Engineer: How does a nanobody grip a surface where hydrophobic side chains lie among charges and polar groups that need partners once water is displaced? That is the problem at this site on a DUF1801 domain-containing protein from Flavobacteriales.

The target sequence is: MNFELEKQWRALQKKLGEKIGETPEINSILFVIGLQELNIEFNKLTKDQKVEVMHIGLCVIFTPQGYYKPIGRDQDGWIHFDTVKKFPKLDADEQEEIIKEAIVEYYEA

The starting nanobody is: QVQLVESGGALVQPGGSLRLSCAASGFTVSDYPMRWYRQAPGKEREWVATILGWVGLTAYEDSVKGRFTISRDDARNTVYLQMNSLKPEDTAVYYCAKSKGRYSGPGGIESWGQGTQVTVSS

Here is the predicted structure of the unmutated complex.
């Protein structure tokens, strides 16, 4: 099972890396997902906004699994989420694995 | 009522360490991304660190990466900023912040604490 996920993860990294010009890590991919979800051109994002975009990416990939629910967009077009259920307590390796799995699933949908 | 109370700011020598605390009430810190900002005299408030509570994902401004650690104690509903290898340029008022929703975008910070002063001086 972990071997299959890592194979899927490396294949995804390679596919995305061809577009970006470098092999992306988790945080870079979350940022891309968040930015795509907003569907807004952000030519001059502040450092705070870049972190928020990454967080939106996290909310997006965990919505199909029932952890988050979108609740609408504000007047500037930023999407908001509510927490629906809490994640189980996970160590750092387990957290990374669940994030990779959710990212892979996001791109397969 | 949402409240954020920062503490732990002090005067320290360069190379020193401090731990800032942000005690929160009126909401659960694990439900939101929690952030530290800082503001030096005459400068704009700048982002320092974020903890994405539910997965333990953290992000840091480049100048503090490797020196500062953001963490959280869910039982105490408190966020921390451990600051090591402090430099004079770290001198600022440090603020804890809660967003309106699960992200903060433009106009998205709902609450700020009162701030706690950190001064790094030889």
């Amino acid at each position: 099972m972990n071997f299959e996920l890592e194979k899927q993860w490396r294949a995804l990294q390679k596919k995305l890396g061809e577009k970006i010009g470098e092999t992306p890590e988790i945080n870079s991919i979350l940022f891309v997902i968040g930015l795509q979800e907003l569907n807004i051109e952000f030519n001059k994002l502040t450092k705070d906004q870049k972190v928020e975009v990454m967080h939106i990416g996290l909310c997006v990939i965990f919505t199909p699994q029932g952890y988050y629910k979108p609740i609408g967009r504000d007047q500037d077009g930023w999407i908001h989420f509510d927490t629906v259920k809490k994640f189980p307590k996970l160590d750092a390796d387990e957290q990374e694995e669940i994030i990779k799995e959710a990212i892979v699933e996001y791109y397969e949908a | 009522q949402v409240q954020l109370v920062e503490s732990g700011g002090a005067l320290v020598q360069p190379g020193g360490s401090l731990r800032l605390s942000c005690a929160a009430s009126g909401f659960t810190v694990s439900d939101y991304p929690m952030r530290w900002y800082r503001q030096a005299p005459g400068k704009e408030r700048e982002w320092v660190a974020t903890i994405l509570g539910w997965v333990g994902l953290t992000a840091y401004e480049d100048s503090v990466k490797g020196r500062f650690t953001i963490s959280r104690d869910d039982a105490r509903n408190t966020v921390y900023l451990q600051m090591n290898s402090l430099k004079p340029e770290d001198t600022a008022v440090y603020y804890c912040a809660k967003s309106k929703g699960r992200y903060s975008g433009p106009g998205g910070i709902e609450s700020w604490g009162q701030g706690t002063q950190v001064t790094v001086s030889s």

Analyst: Structures and binding changes alike come from computational predictions for each variant, not from measurements. Numbering is sequential along each chain, with no antibody scheme. At the start, the binder's CDR2 loop lies against target L58, F62, F87 and I99, while CDR3 reaches target W78 and H80. CDR1 and the framework supply salt bridges.

Engineer: What does V55I do in CDR2?

Analyst: It is predicted to be neutral. Isoleucine keeps valine's contacts with target L58 and I99 and its backbone hydrogen bond to target Q95. It also reaches target F87 and I98, but to no evident benefit, so the starting design stays.

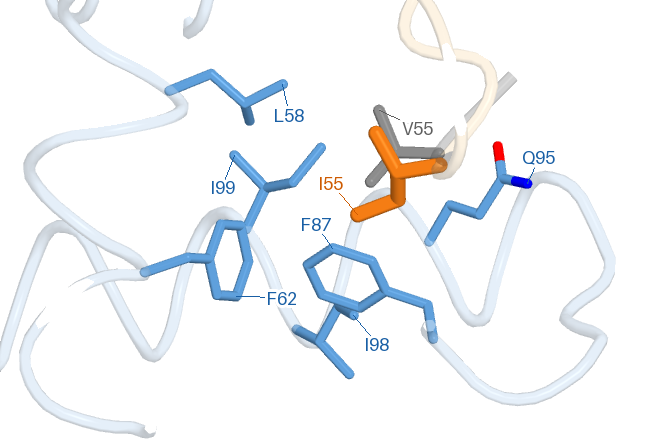
V55I, with the old side chain gray, the new one orange, and target residues including L58, F87 and I99 blue. The close-ups each come from a single predicted structure, whose polar contacts are dashed; the text follows the consensus of the predictions, so the two can differ.

Engineer: And W54N, next door?

Analyst: Predicted affinity increases greatly. Tryptophan rests against target F62, Y68 and F87 and hydrogen-bonds to Y68. Asparagine instead touches target K86 and F87 and hydrogen-bonds to the F87 backbone. A compact amide probably suits that polar main chain better than a bulky ring. This mutant becomes the best design so far.

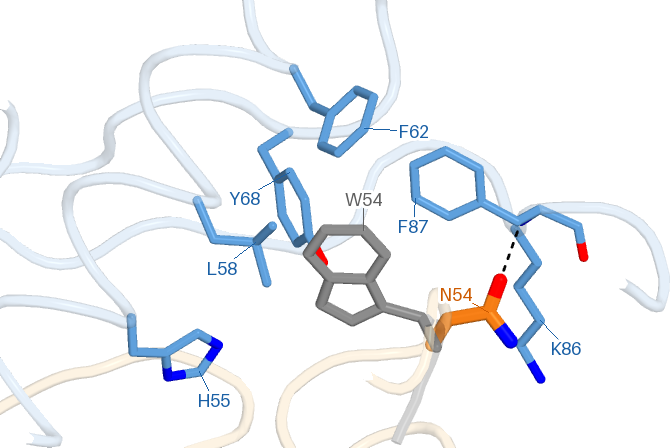
W54N beside target F62, Y68, K86 and F87.

Engineer: What happens on adding G53D+V55I, both in CDR2?

Analyst: The pair is predicted to be beneficial and is carried forward. Glycine only grazes target H55 and Y68, whereas aspartate hydrogen-bonds to both. Binder residue 55 trades target L58 for F62. Since V55I was neutral earlier, aspartate is the likelier contributor, though this mutant alone cannot separate them.

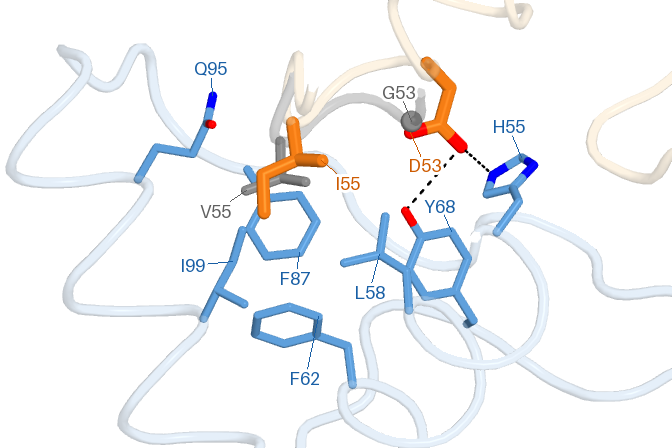
G53D+V55I with target H55, F62, Y68 and F87.

Engineer: How about P33R in CDR1?

Analyst: Predicted affinity increases. Proline hardly reaches target H55, while arginine lies along target H55 and E52 and forms a salt bridge with the glutamate. Its length and positive charge appear to suit this acidic spot. The best design so far now carries P33R+G53D+W54N+V55I.

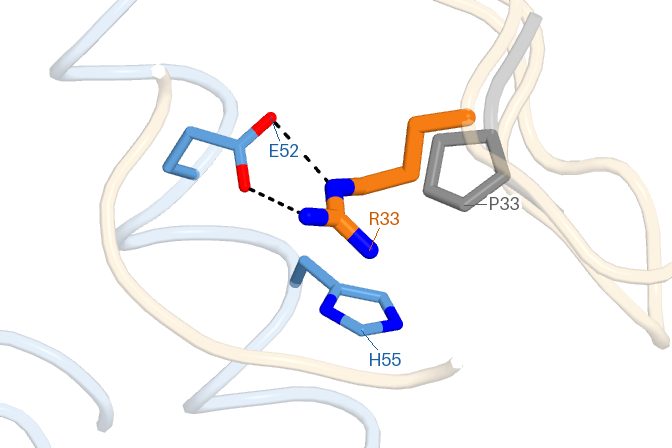
P33R next to target E52 and H55.

Engineer: On that background, what about D53I+S104Y, in CDR2 and CDR3?

Analyst: Predicted affinity decreases sharply, and neither is kept. Isoleucine touches target H55 but cannot reproduce aspartate's hydrogen bond. Tyrosine retains the backbone bond to target H80, yet loses serine's packing with target H55 and F81 and its bond to the F81 backbone. Either replacement could be responsible.

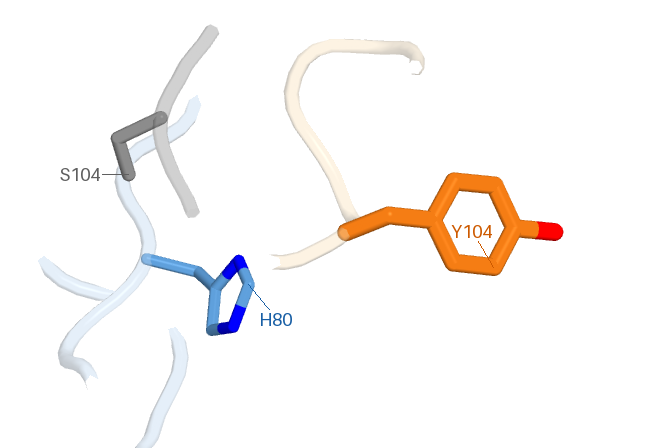
S104Y near target H80, with the old binder overlaid on the new pose.

Engineer: And the single reversion D53G?

Analyst: It is predicted to be deleterious, so aspartate stays. Glycine makes no stable contact, and the hydrogen bond to target H55 disappears. Binder N54 also loses a bond it now makes to target Y68. This isolates a contribution from aspartate, plausibly through that polar network.

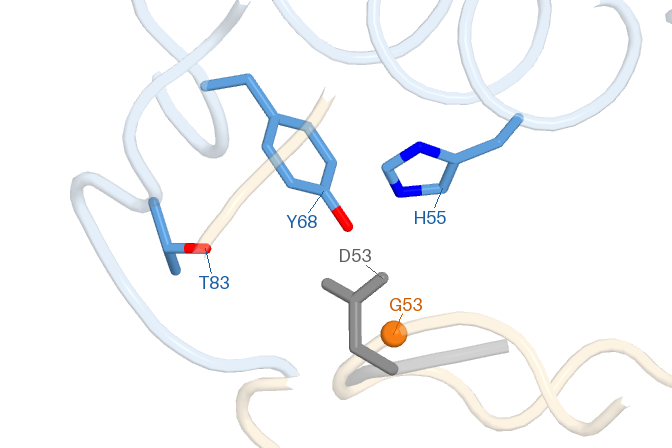
D53G with target H55, Y68 and T83.

Engineer: What does S104R do in CDR3?

Analyst: Predicted affinity is essentially unchanged, and serine is retained. Arginine gives up serine's interactions with target H80 and F81 but hydrogen-bonds to target H55, which may compensate.

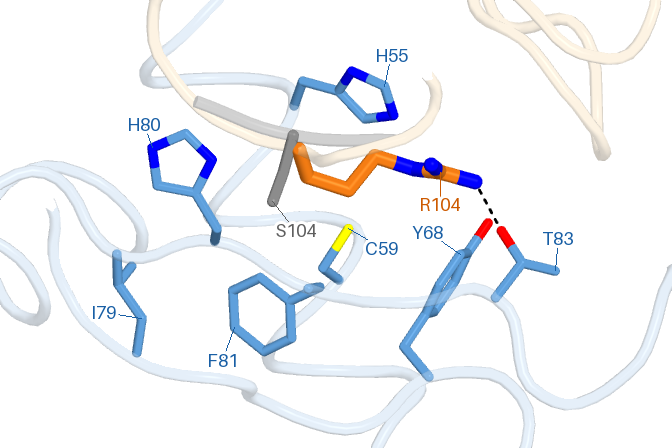
S104R among target H55, H80 and F81.

Engineer: How does A59W+P106Y fare, in CDR2 and CDR3?

Analyst: It is predicted to be strongly deleterious and is dropped. Alanine touches target V51; tryptophan adds target M54, H55 and a hydrogen bond to N27. Tyrosine, like proline, meets target W78. However, binder D53 loses its bond to target H55, and binder L52 and I55 lose some packing. Added bulk may displace CDR2, though neither replacement is isolated.

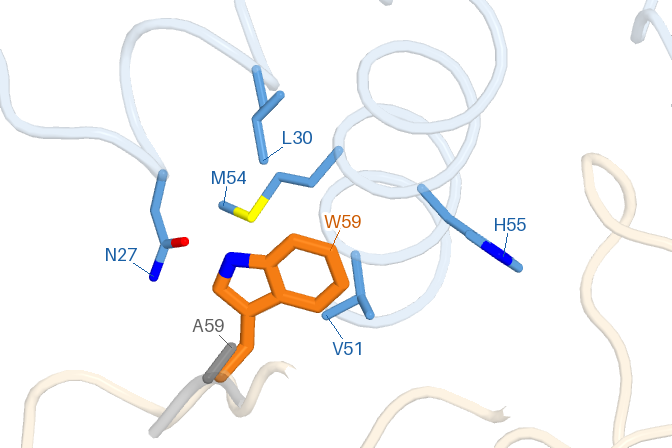
A59W beside target N27, V51, M54 and H55.

Engineer: What about I55Y in CDR2?

Analyst: A large decrease in affinity is predicted, so isoleucine stays. It nestles among target F62, F87, L90, Q95 and I99, whereas tyrosine contacts only target K86. The nanobody shifts, breaking the salt bridge from binder D31 to target K86 and the hydrogen bond from binder Y37 to target D48. The pocket seems unable to accommodate the larger, polar-tipped ring.

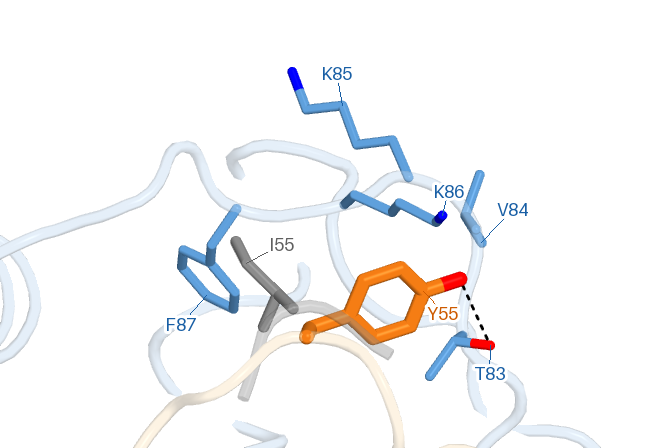
I55Y near target K85, K86 and F87, with the old binder overlaid on the new pose.

Engineer: And I55G+P106A, across CDR2 and CDR3?

Analyst: Predicted affinity decreases steeply, and the mutant is set aside. Glycine loses isoleucine's pocket contacts and the backbone bond to target Q95, while alanine merely brushes target W78, where proline rested. The binder shifts again. Emptying a hydrophobic pocket is a plausible cause, but P106A may contribute.

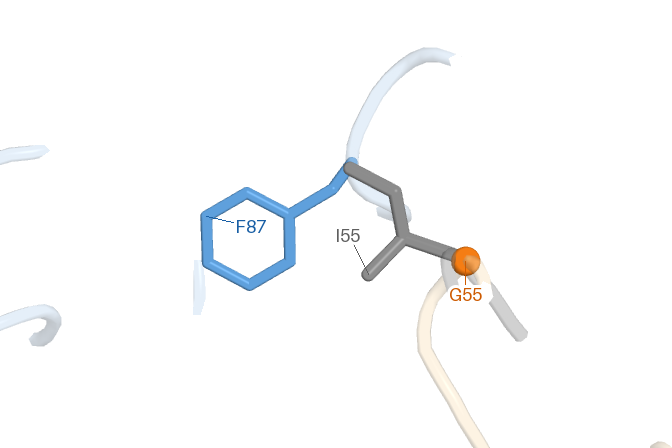
I55G near target F87, with the old binder overlaid on the new pose.

Engineer: What comes of D53L+Y103S, in the same loops?

Analyst: Together they are predicted to be highly deleterious, so both are left out. Leucine lies against target H55 and Y68 without aspartate's hydrogen bond. Serine exchanges tyrosine's contact with target D82 for a bond to the target F81 backbone. That fits a polar preference at binder position 53, although the effects cannot be separated.

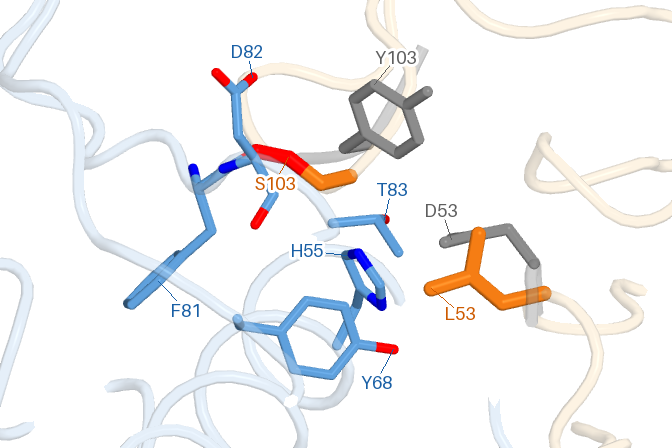
D53L+Y103S with target H55, Y68, F81 and D82.

Engineer: How about S30W+Y103V, in CDR1 and CDR3?

Analyst: This mutant is predicted to be neutral and is not adopted. Tryptophan leans on target K86, which serine scarcely reaches. Valine loses tyrosine's contact with target D82 but makes a backbone hydrogen bond to target H80. Both replacements may be harmless, or their effects may cancel.

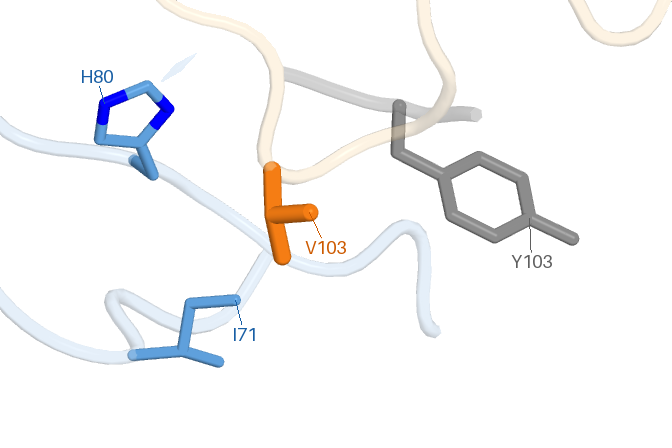
Y103V near target I71 and H80, with the old binder overlaid on the new pose.

Engineer: What does N54F do in CDR2?

Analyst: Predicted affinity decreases greatly, so asparagine stays. Phenylalanine touches target Y68 and F87, but its ring cannot replace the hydrogen bonds to Y68 and the F87 backbone. Packing alone appears insufficient here, even with a new salt bridge between binder R102 and target D82.

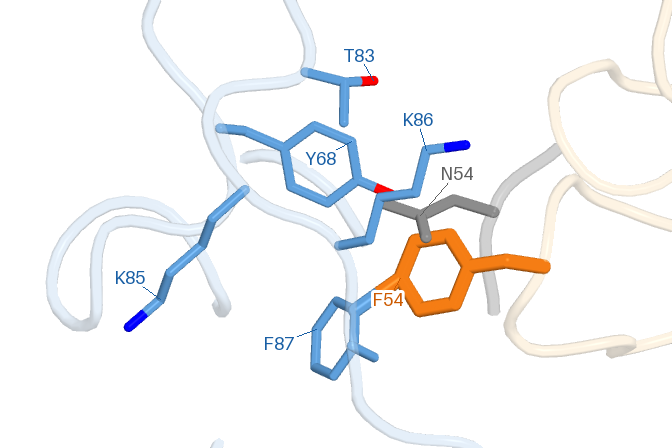
N54F beside target Y68, K86 and F87.

Engineer: And P106M in CDR3?

Analyst: Little change in affinity is predicted, and proline remains. Methionine contacts target Q49 instead of W78, suggesting that proline's particular contact is replaceable.

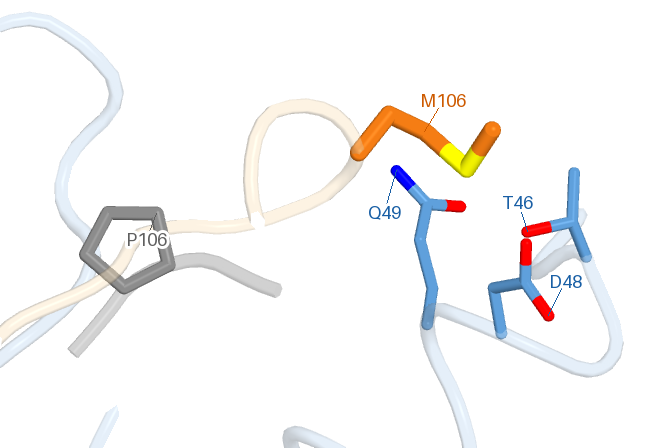
P106M near target T46, D48 and Q49, with the old binder overlaid on the new pose.

Engineer: What about Y103F, also in CDR3?

Analyst: It is predicted to be deleterious and is not kept. Phenylalanine preserves the contact with target D82 and adds target I71 and H80. Meanwhile, binder N54 loses its bond to target Y68, and binder I55 loses target L90. Those indirect losses may matter; the local contacts do not explain the decrease.

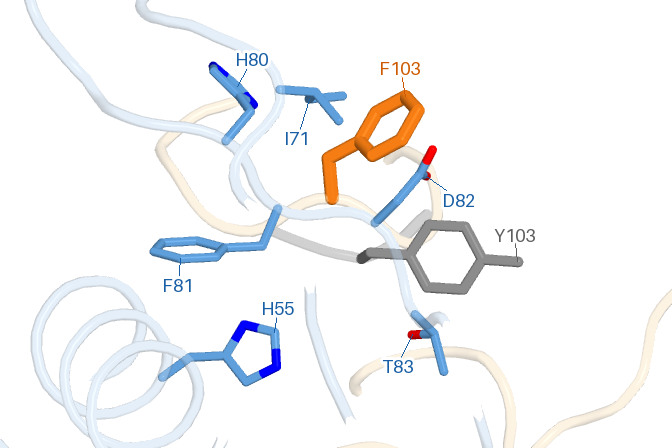
Y103F with target I71, H80 and D82.

Engineer: Back in CDR2, how does N54T fare?

Analyst: Predicted affinity decreases, leaving the best design so far unchanged. Threonine touches target K86 but makes neither of asparagine's hydrogen bonds, and neighboring binder I55 loses some packing. Polarity alone seems inadequate without the amide's reach and geometry.

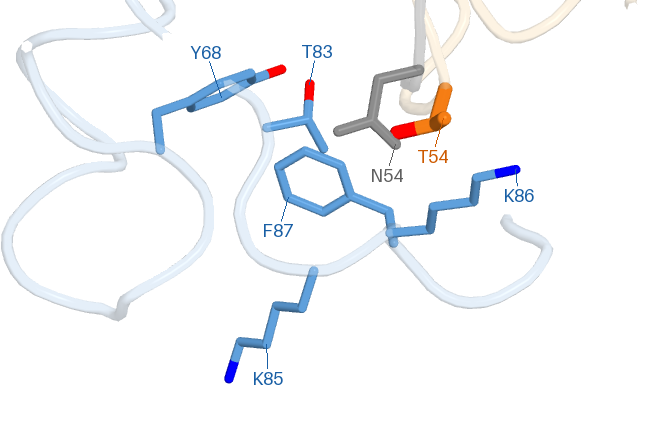
N54T beside target Y68, K86 and F87.

Engineer: And N54I?

Analyst: It is predicted to be strongly deleterious, so asparagine is retained. Isoleucine contacts target Y68, T83 and F87 without hydrogen bonding. Like tryptophan, phenylalanine and threonine, it lacks the bond to the target F87 backbone, which suggests that this bond distinguishes asparagine.

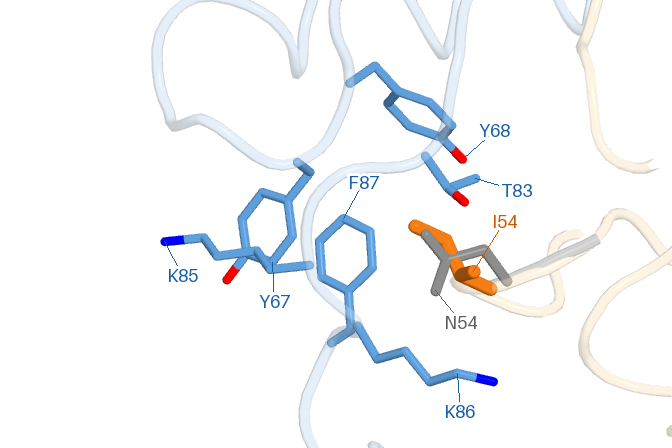
N54I among target Y68, T83 and F87.

Engineer: What does G56T do, further along CDR2?

Analyst: Predicted affinity decreases sharply, and glycine stays. Threonine gains a backbone hydrogen bond to target Q95, which glycine only skims. But binder L52 loses target M54, binder N54 its bond to target Y68, and binder I55 its contact with target L90. Glycine may permit a loop shape that a branched residue disturbs.

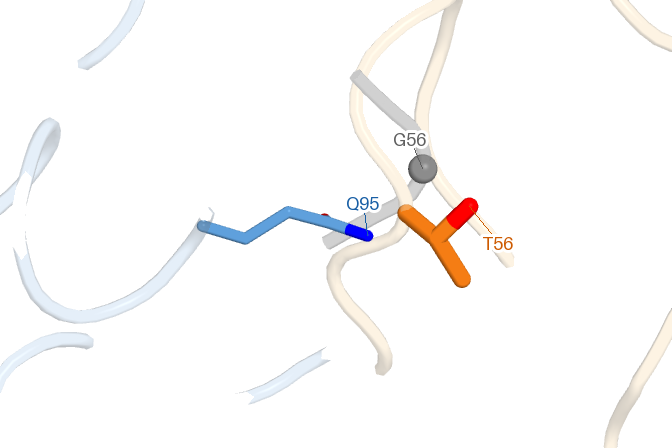
G56T next to target Q95.

Engineer: Which design is best overall?

Analyst: It is P33R+G53D+W54N+V55I, with a confidently modelled interface and a large increase in predicted affinity over the start.

Its sequence is: QVQLVESGGALVQPGGSLRLSCAASGFTVSDYRMRWYRQAPGKEREWVATILDNIGLTAYEDSVKGRFTISRDDARNTVYLQMNSLKPEDTAVYYCAKSKGRYSGPGGIESWGQGTQVTVSS

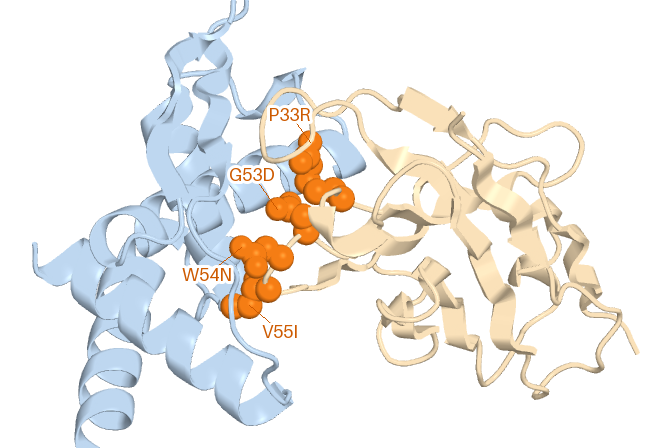
The final complex, with the target pale blue, the binder pale orange, and side chains that differ from the start as orange spheres.

Engineer: So what does this target want from a binder?

Analyst: The predictions favor a CDR2 that combines precise hydrogen bonds with modest hydrophobic bulk. That means aspartate at binder position 53 for target H55, asparagine at 54 for target Y68 and the F87 backbone, isoleucine or probably valine at 55 for the pocket around target F87 and I99, and glycine at 56. In CDR1, they favor arginine at 33 facing target E52, while the framework keeps its contacts with target K47, D48 and V51.

CDR3 appears more tolerant, accepting arginine at 104 or methionine at 106, though tyrosine is preferred to phenylalanine at 103. The predictions argue against hydrophobic side chains at binder position 54, tyrosine at 55 and threonine at 56. Less certainly, since these come in pairs of replacements, they disfavor hydrophobic residues at 53, glycine at 55 and tryptophan at 59. Extra contact appears to be a poor trade when it costs CDR2 its hydrogen bonds.